Substitutions in a minibinder against Folsomia candida glutaredoxin-2

The binder covers a surface of mitochondrial glutaredoxin-2 from Folsomia candida made of helical segments and nearby loops. Two tyrosines, a proline and a leucine offer nonpolar contacts, with lysines and other polar residues around them. Every structure and every effect on binding described here is predicted by computation, and none is measured.

Target sequence: MGNILGNQQPEQKQLSAMELKEIRGNLEKMIKENKVVVFSKTYCPYALKAKKTLDNLTKNYLVIELNGHPQGSEIQEILAQMTGASTVPRVFVGGVCIGGGDDTVRLYKSGELEKMLTN

Starting binder, 73 residues: QIEFKSVDELLEYYSEEQVLSAAREIFVRIYLELGMKITDEELEETFDDEDEREDFLSNLNEDDLREIAEFLQ

Folding the sequences together gives this model.
Amino acid sequence: MGNILGNQQPEQKQLSAMELKEIRGNLEKMIKENKVVVFSKTYCPYALKAKKTLDNLTKNYLVIELNGHPQGSEIQEILAQMTGASTVPRVFVGGVCIGGGDDTVRLYKSGELEKMLTN
Amino acid sequence: QIEFKSVDELLEYYSEEQVLSAAREIFVRIYLELGMKITDEELEETFDDEDEREDFLSNLNEDDLREIAEFLQ
């Protein structure tokens, strides 16, 4: 009794392939349309480190807090498929995943992160 | 001076309770380094939930793992 138009049943553990495809599409659009996107959790110290590091260079970055998001676990799973890592933070600059908190700090200290932000 | 590349390697030598206790210290240290206030709630959000605990442990880099091992030795 599936729906061909992507109508989704509310099932946390077993979202359909169509539901996951829709979420992925929304994530890809978000990543493409925003210079910096940080997928985060409000209490994660590595995510806080990444945000603090970015604050040195820009105030204009998008944060998605997964611990308050209705689809947070699904987003983490899709991010793992896209990037090879499920952990937060997952940081995107100019549509490219730069990694997690340690990668953000490393790129900041080398000056590479600033270059990526200015093109 | 044993080098560990993952939490799984630590668990070959130490109990989960030992590793988690040391990992809590890493969590607190990062907050202090950032000049941020930490409460029991942030610790509970991470360490009382299995998925959140595993997510945090997966973020531990080689320096963090070395620090844990040195603490537990």

Helix 2 of the binder lies against target P45, Y46 and L48, while helix 3 meets target Y43. Helix 4 runs past target K41, Y43, P45 and Y46, and the following loop and helix 5 reach target D102 and Y46. Substitutions are always in the binder. Each mutant is built on and compared with the incumbent, the best design so far, which at first is the starting binder.

The first mutant is Y31→Q, in helix 2, where the tyrosine hydrogen-bonds to the backbone of target Y43 and packs against target P45 and L48. Predicted affinity falls sharply. The mutant cannot be placed on the target with confidence. Glutamine can form hydrogen bonds, but probably lacks the reach and flat surface of the tyrosine.

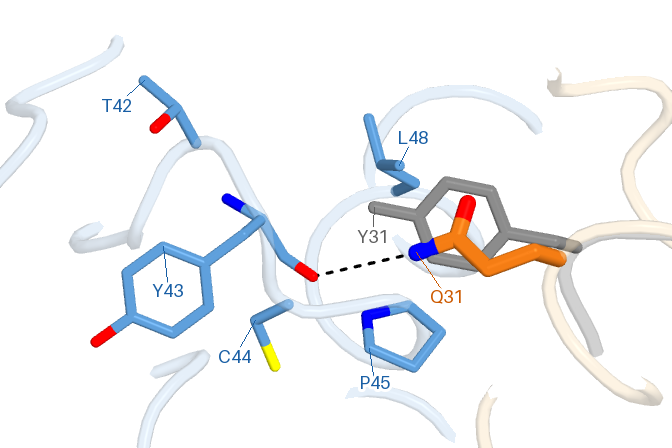
Y31→Q near target Y43, P45 and L48, with the old side chain in gray, the new one in orange and target residues in blue. Throughout, dashed lines are the polar contacts of just the one model drawn; some don't hold up in repeat predictions, and the text doesn't count them.

Y31→W puts a larger aromatic group at the same contact with target Y43, P45 and L48. The result is a steep fall in predicted affinity. No reliable binding arrangement emerges, which suggests that an aromatic ring alone is not enough.

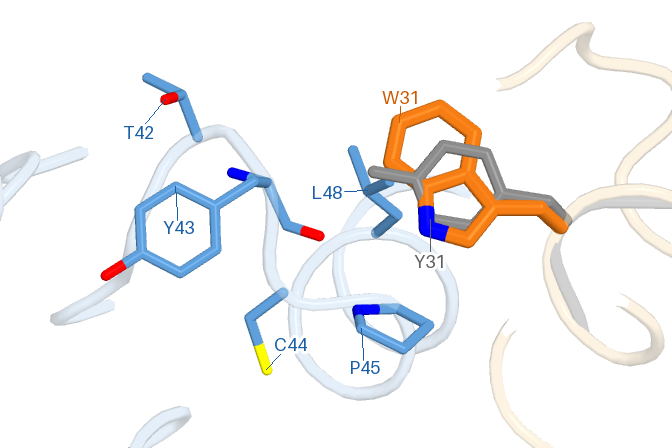
Y31→W laid onto the earlier design's pose, with target Y43, P45 and L48.

F56→M replaces a helix 4 ring that rests on target P45 and Y46. Predicted affinity holds about level, and the incumbent stays. Methionine keeps only the P45 contact, while binder F27 moves from target P45 to Y46 and binder D55 gains a hydrogen bond to target Y43. These adjustments may offset what is lost.

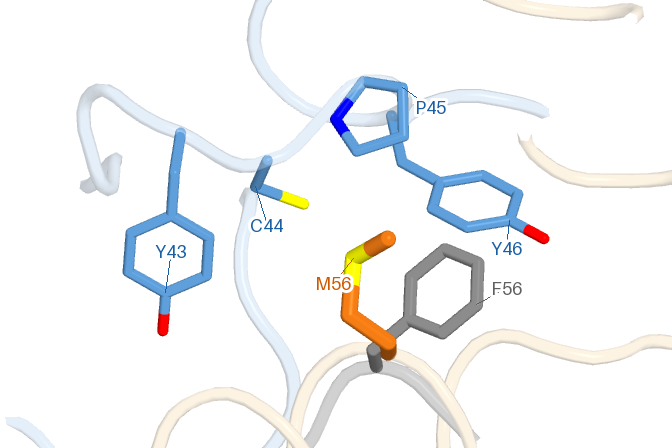
F56→M beside target P45 and Y46.

In helix 5, D64→G removes a carboxylate that hydrogen-bonds to target Y46. This mutant has much lower predicted affinity. Glycine scarcely reaches Y46, the binder shifts, and its E42 and E45 leave target Y43. The lost hydrogen bond is a likely cause, though glycine may also loosen the helix.

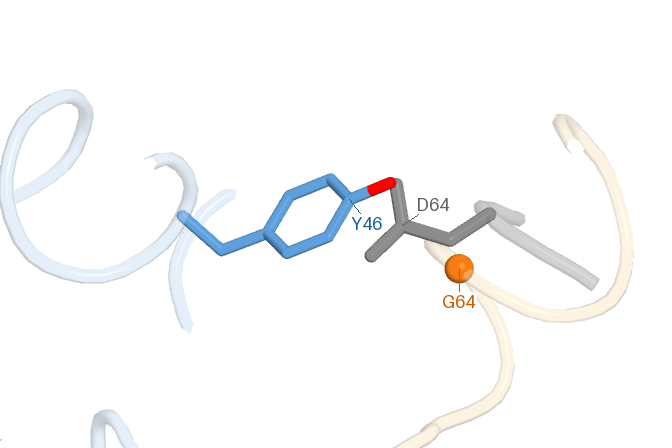
D64→G near target Y46, with the old binder laid onto the new pose.

The next mutant combines M36→E, at a loop residue touching target L48, with E45→A, at a helix 3 residue touching target Y43. Predicted affinity rises, and both substitutions enter the incumbent. Binder E36 forms a salt bridge with target K52, and binder A45 still packs against target Y43. The new charge pair is a plausible reason, but neither substitution is tested alone.

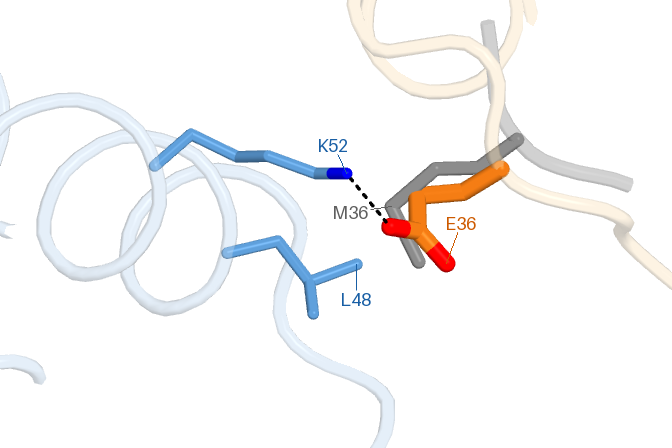
M36→E with target L48 and K52.

L60→M alters a loop residue that only grazes target Y46. Predicted affinity rises, so M60 is carried forward. The methionine makes no more contact than the leucine did. Elsewhere, binder F27 and I38 now pack against target Y43 and binder E42 hydrogen-bonds to it, while binder A45 leaves it and binder E52 loses its salt bridge to target K41. The benefit appears indirect, perhaps through packing within the binder.

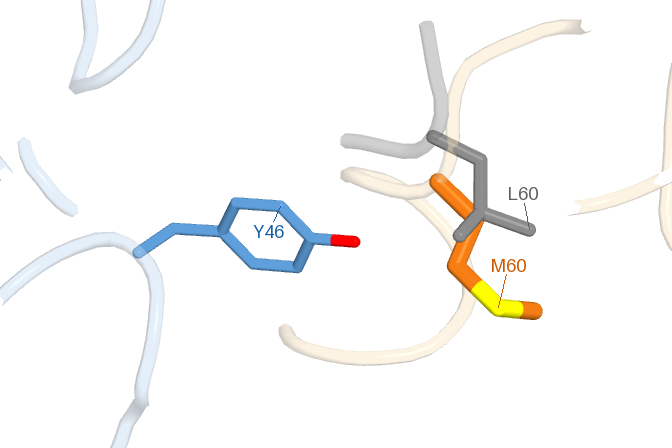
L60→M near target Y46.

F27→M exchanges a helix 2 ring that now touches both Y43 and P45 of the target. There is a clear fall in predicted affinity. Methionine touches only P45, and binder I38 and E42 lose their new contacts with target Y43, although the salt bridge from binder E52 to target K41 returns. A flexible chain probably fills this space less well than a rigid ring.

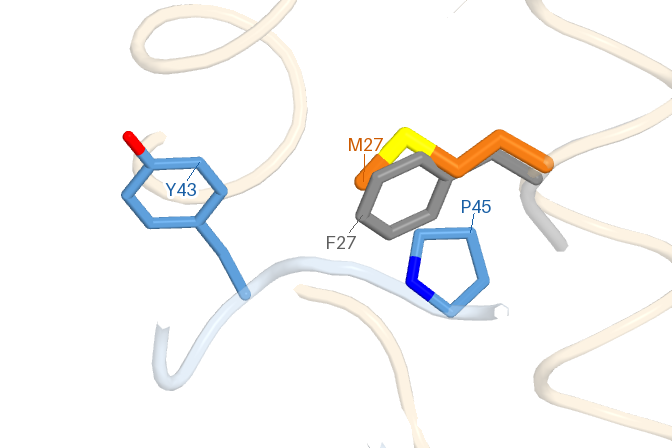
F27→M with target Y43 and P45.

F56→L and D64→E come together, changing the ring on target P45 and Y46 and the hydrogen-bond partner of target Y46. Predicted affinity falls a long way. The binder moves, its L56 finds no lasting contact, and its E64 lies against target Y46 without the hydrogen bond. Leucine may be too short or glutamate too long, and this mutant cannot separate the two.

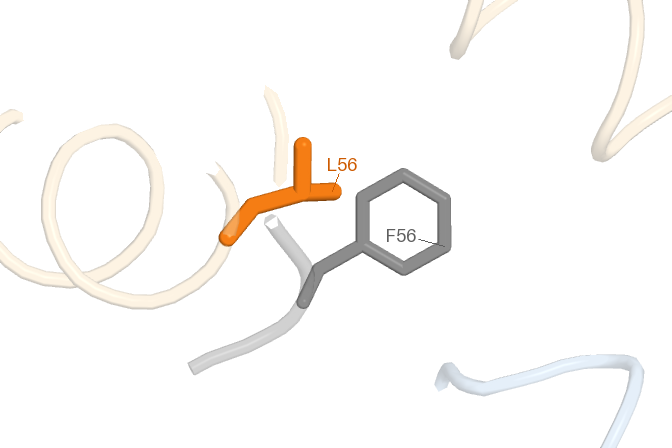
F56→L with the old binder laid onto the new pose and no target residue close enough to be drawn.

Y31→F removes just the hydroxyl from the residue that bonds to the backbone of target Y43 and packs against target P45 and L48. A large fall in predicted affinity follows. Phenylalanine packs against all these residues, but the hydrogen bond is gone. With the ring retained, this is the clearest sign that the hydroxyl itself matters.

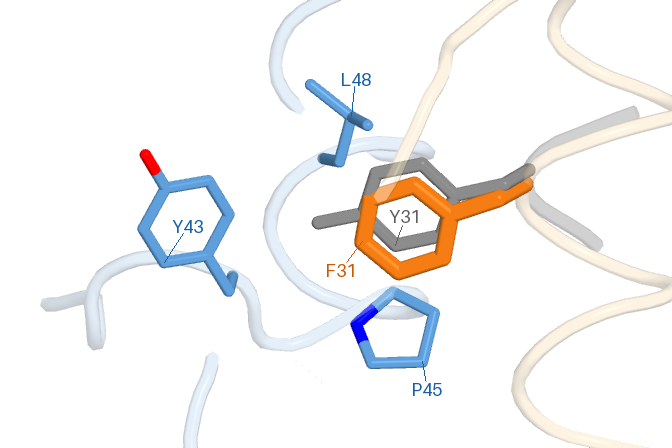
Y31→F with target Y43, P45 and L48.

Y31→W is now made in the current incumbent, whose tyrosine has the same contacts with target Y43, P45 and L48. Predicted affinity falls steeply. This time tryptophan does settle against those residues, but without the backbone hydrogen bond, and binder F27, I38 and E42 lose contacts with target Y43. Extra ring surface apparently cannot replace a well-placed hydroxyl.

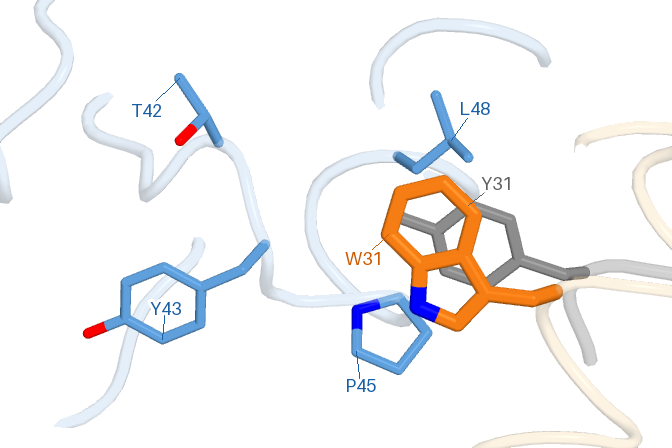
Y31→W with target T42, Y43, P45 and L48.

I30→T changes a helix 2 side chain that sits against target P45 and Y46. Predicted affinity falls far below the incumbent's. The binder's position on the target becomes uncertain. Threonine is branched like isoleucine but smaller and polar, so it is probably a poor cover for these rings.

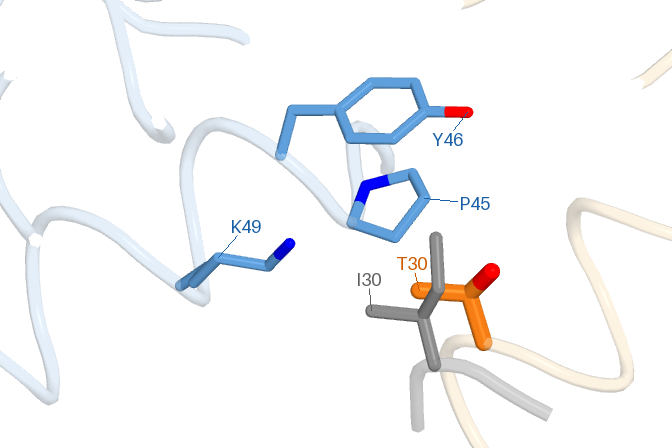
I30→T with target P45, Y46 and K49.

Y31→F is next paired with N59→V. The tyrosine bonds to the backbone of target Y43, and the asparagine, in helix 4, packs against target Y46 and bonds to the backbone of target V88. The pair brings a large fall in predicted affinity. Both hydrogen bonds disappear, with binder F31 still packed in place and V59 barely reaching the target. Because Y31→F alone is already so costly, the share due to valine is unknown.

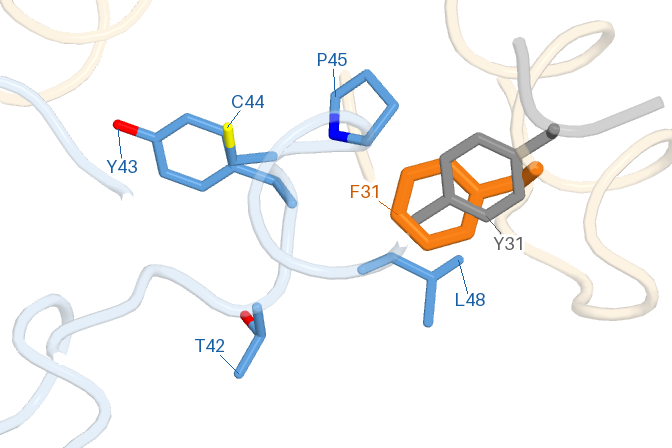
Y31→F with target Y43, C44, P45 and L48.

E42→A trims a helix 3 glutamate that packs against and hydrogen-bonds to target Y43. Predicted affinity rises, and this mutant becomes the incumbent. Alanine hardly touches Y43, and binder F27 and I38 also leave it. However, binder A45 returns to that ring and binder E52 regains its salt bridge to target K41. The trade may be favorable, but the same contacts return with F27→M, so they cannot be the whole explanation.

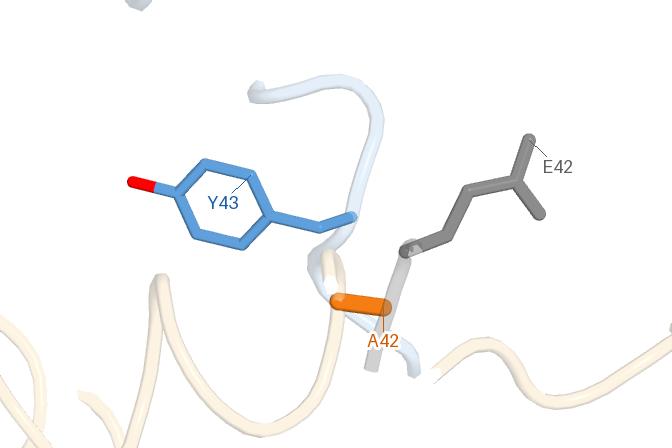
E42→A beside target Y43.

D55→N neutralizes a helix 4 residue that hydrogen-bonds to target Q76 and touches target T87. Predicted affinity is essentially unchanged, and aspartate is kept. The asparagine stays against T87 and bonds to the backbone of target V88 instead of Q76. One polar contact seems to stand in for another, with no need for the charge.

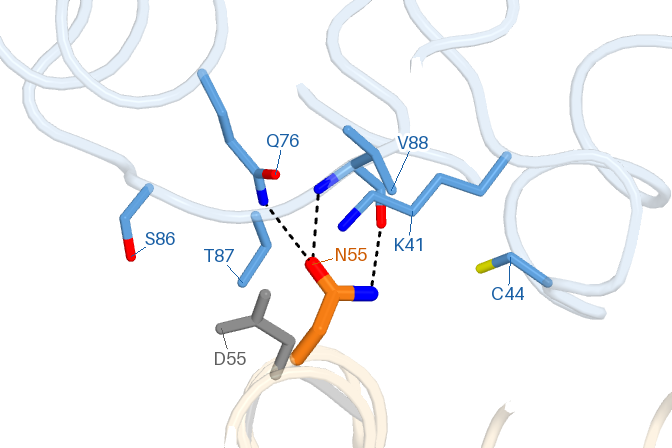
D55→N with target Q76, T87 and V88.

F27→M is combined with E67→T. The phenylalanine now touches only target P45, and the glutamate, in helix 5, has no persistent target contact. The mutant shows a clear fall in predicted affinity. Binder M27 still touches target P45, and T67 stays clear of the target. The contacts do little to explain the loss, though it resembles the earlier result for F27→M alone.

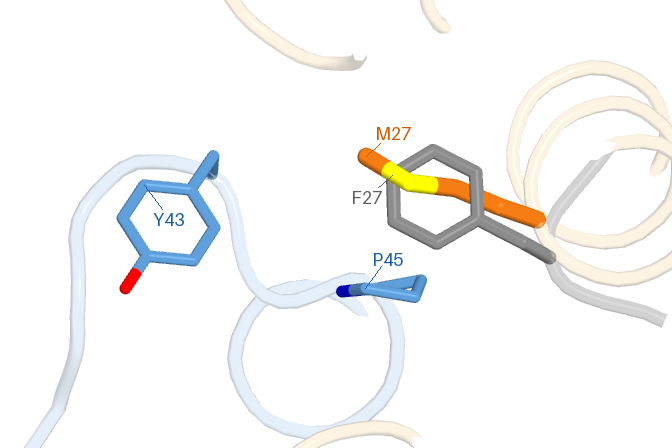
F27→M with target Y43 and P45.

V19→I enlarges a helix 2 residue that makes no regular contact with the target. Predicted affinity neither rises nor falls appreciably, so valine remains. Isoleucine also stays out of the interface, and the binder presumably has room for its extra carbon.

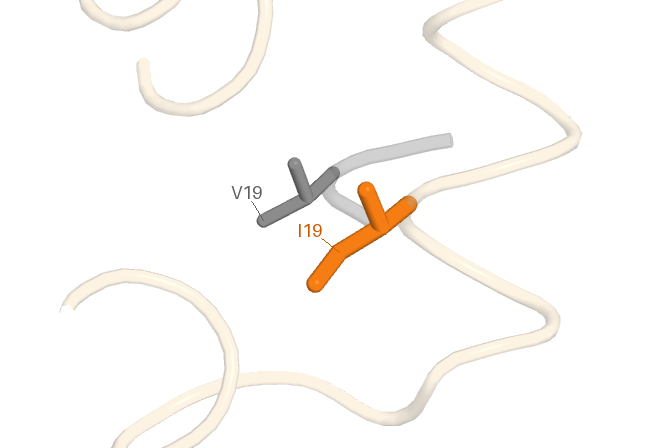
V19→I, with no target residue close enough to be drawn.

F27→R puts a charged side chain in place of the ring on target P45. Predicted affinity falls heavily. No dependable placement of the binder is found. Arginine is probably ill suited to a nonpolar contact on a face that already carries several lysines.

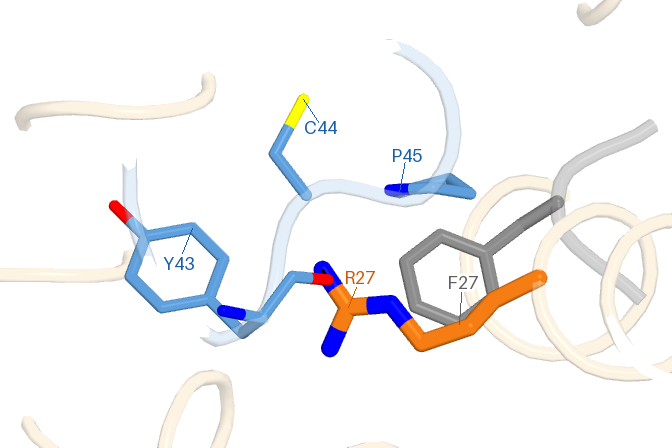
F27→R with target Y43, C44 and P45.

E52→I replaces the helix 4 glutamate that forms a salt bridge with target K41 and a hydrogen bond with target Y43. Here predicted affinity plainly falls. Isoleucine can make neither interaction and only brushes target K41 and N67. Binder E41 takes up a hydrogen bond to target Y43, but this apparently does not make up for the lost polar contacts.

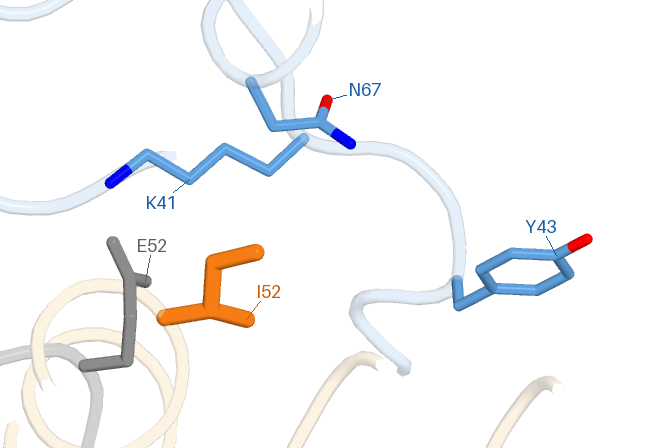
E52→I with target K41, Y43 and N67.

V19→I and F27→M are made together, the first away from the interface and the second at the contact with target P45. Predicted affinity falls sharply. The binder shifts so that its M27 touches target P45 and L48, while its I30 leaves target Y46 and its Y31 loses the bond to the backbone of target Y43. The loss exceeds that seen with either substitution before, hinting that together they disturb how helix 2 sits.

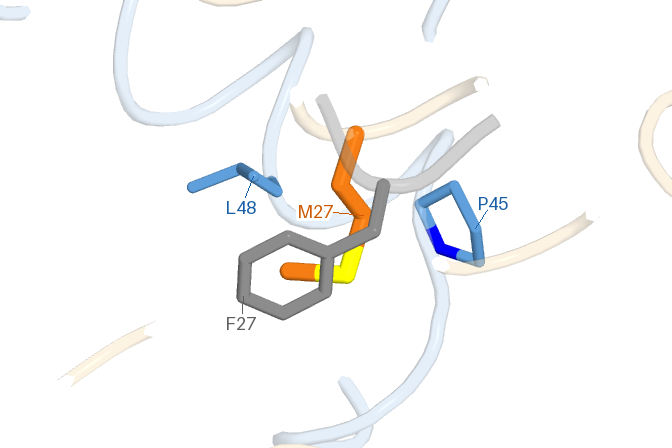
F27→M with target P45 and L48, with the old binder laid onto the new pose.

The best design overall carries M36→E, E42→A, E45→A and L60→M. Its predicted affinity is far above that of the starting binder, and its interface is modelled with confidence.

Final binder: QIEFKSVDELLEYYSEEQVLSAAREIFVRIYLELGEKITDEALEATFDDEDEREDFLSNMNEDDLREIAEFLQ

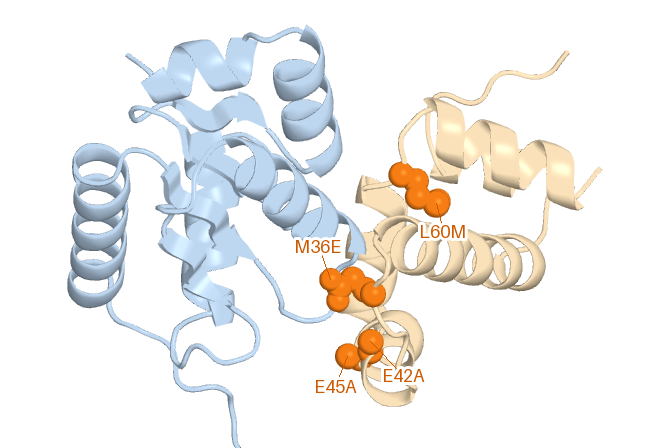
The final complex, with the target in pale blue, the binder in pale orange and the side chains that differ from the start as orange spheres.

The predictions favor a binder that covers target P45, Y46 and L48 with nonpolar side chains and adds precisely placed hydrogen bonds. On the binder, they favor tyrosine at 31 for its bond to the backbone of target Y43, phenylalanine at 27, isoleucine at 30, and aspartate at 64 to meet target Y46. Position 56 accepts phenylalanine or methionine. Binder L34, N59 and N61 complete the interface, although none is varied alone.

Around this center, the predictions favor binder glutamates facing target lysines, at 52 for K41 and probably at 36 for K52. The best design has alanines at 42 and 45, near target Y43, and methionine at 60, while 55 accepts aspartate or asparagine. The changes to avoid, on these predictions, are glutamine or another aromatic residue at 31, methionine or arginine at 27, threonine at 30, isoleucine at 52, glycine at 64, and leucine at 56 combined with glutamate at 64.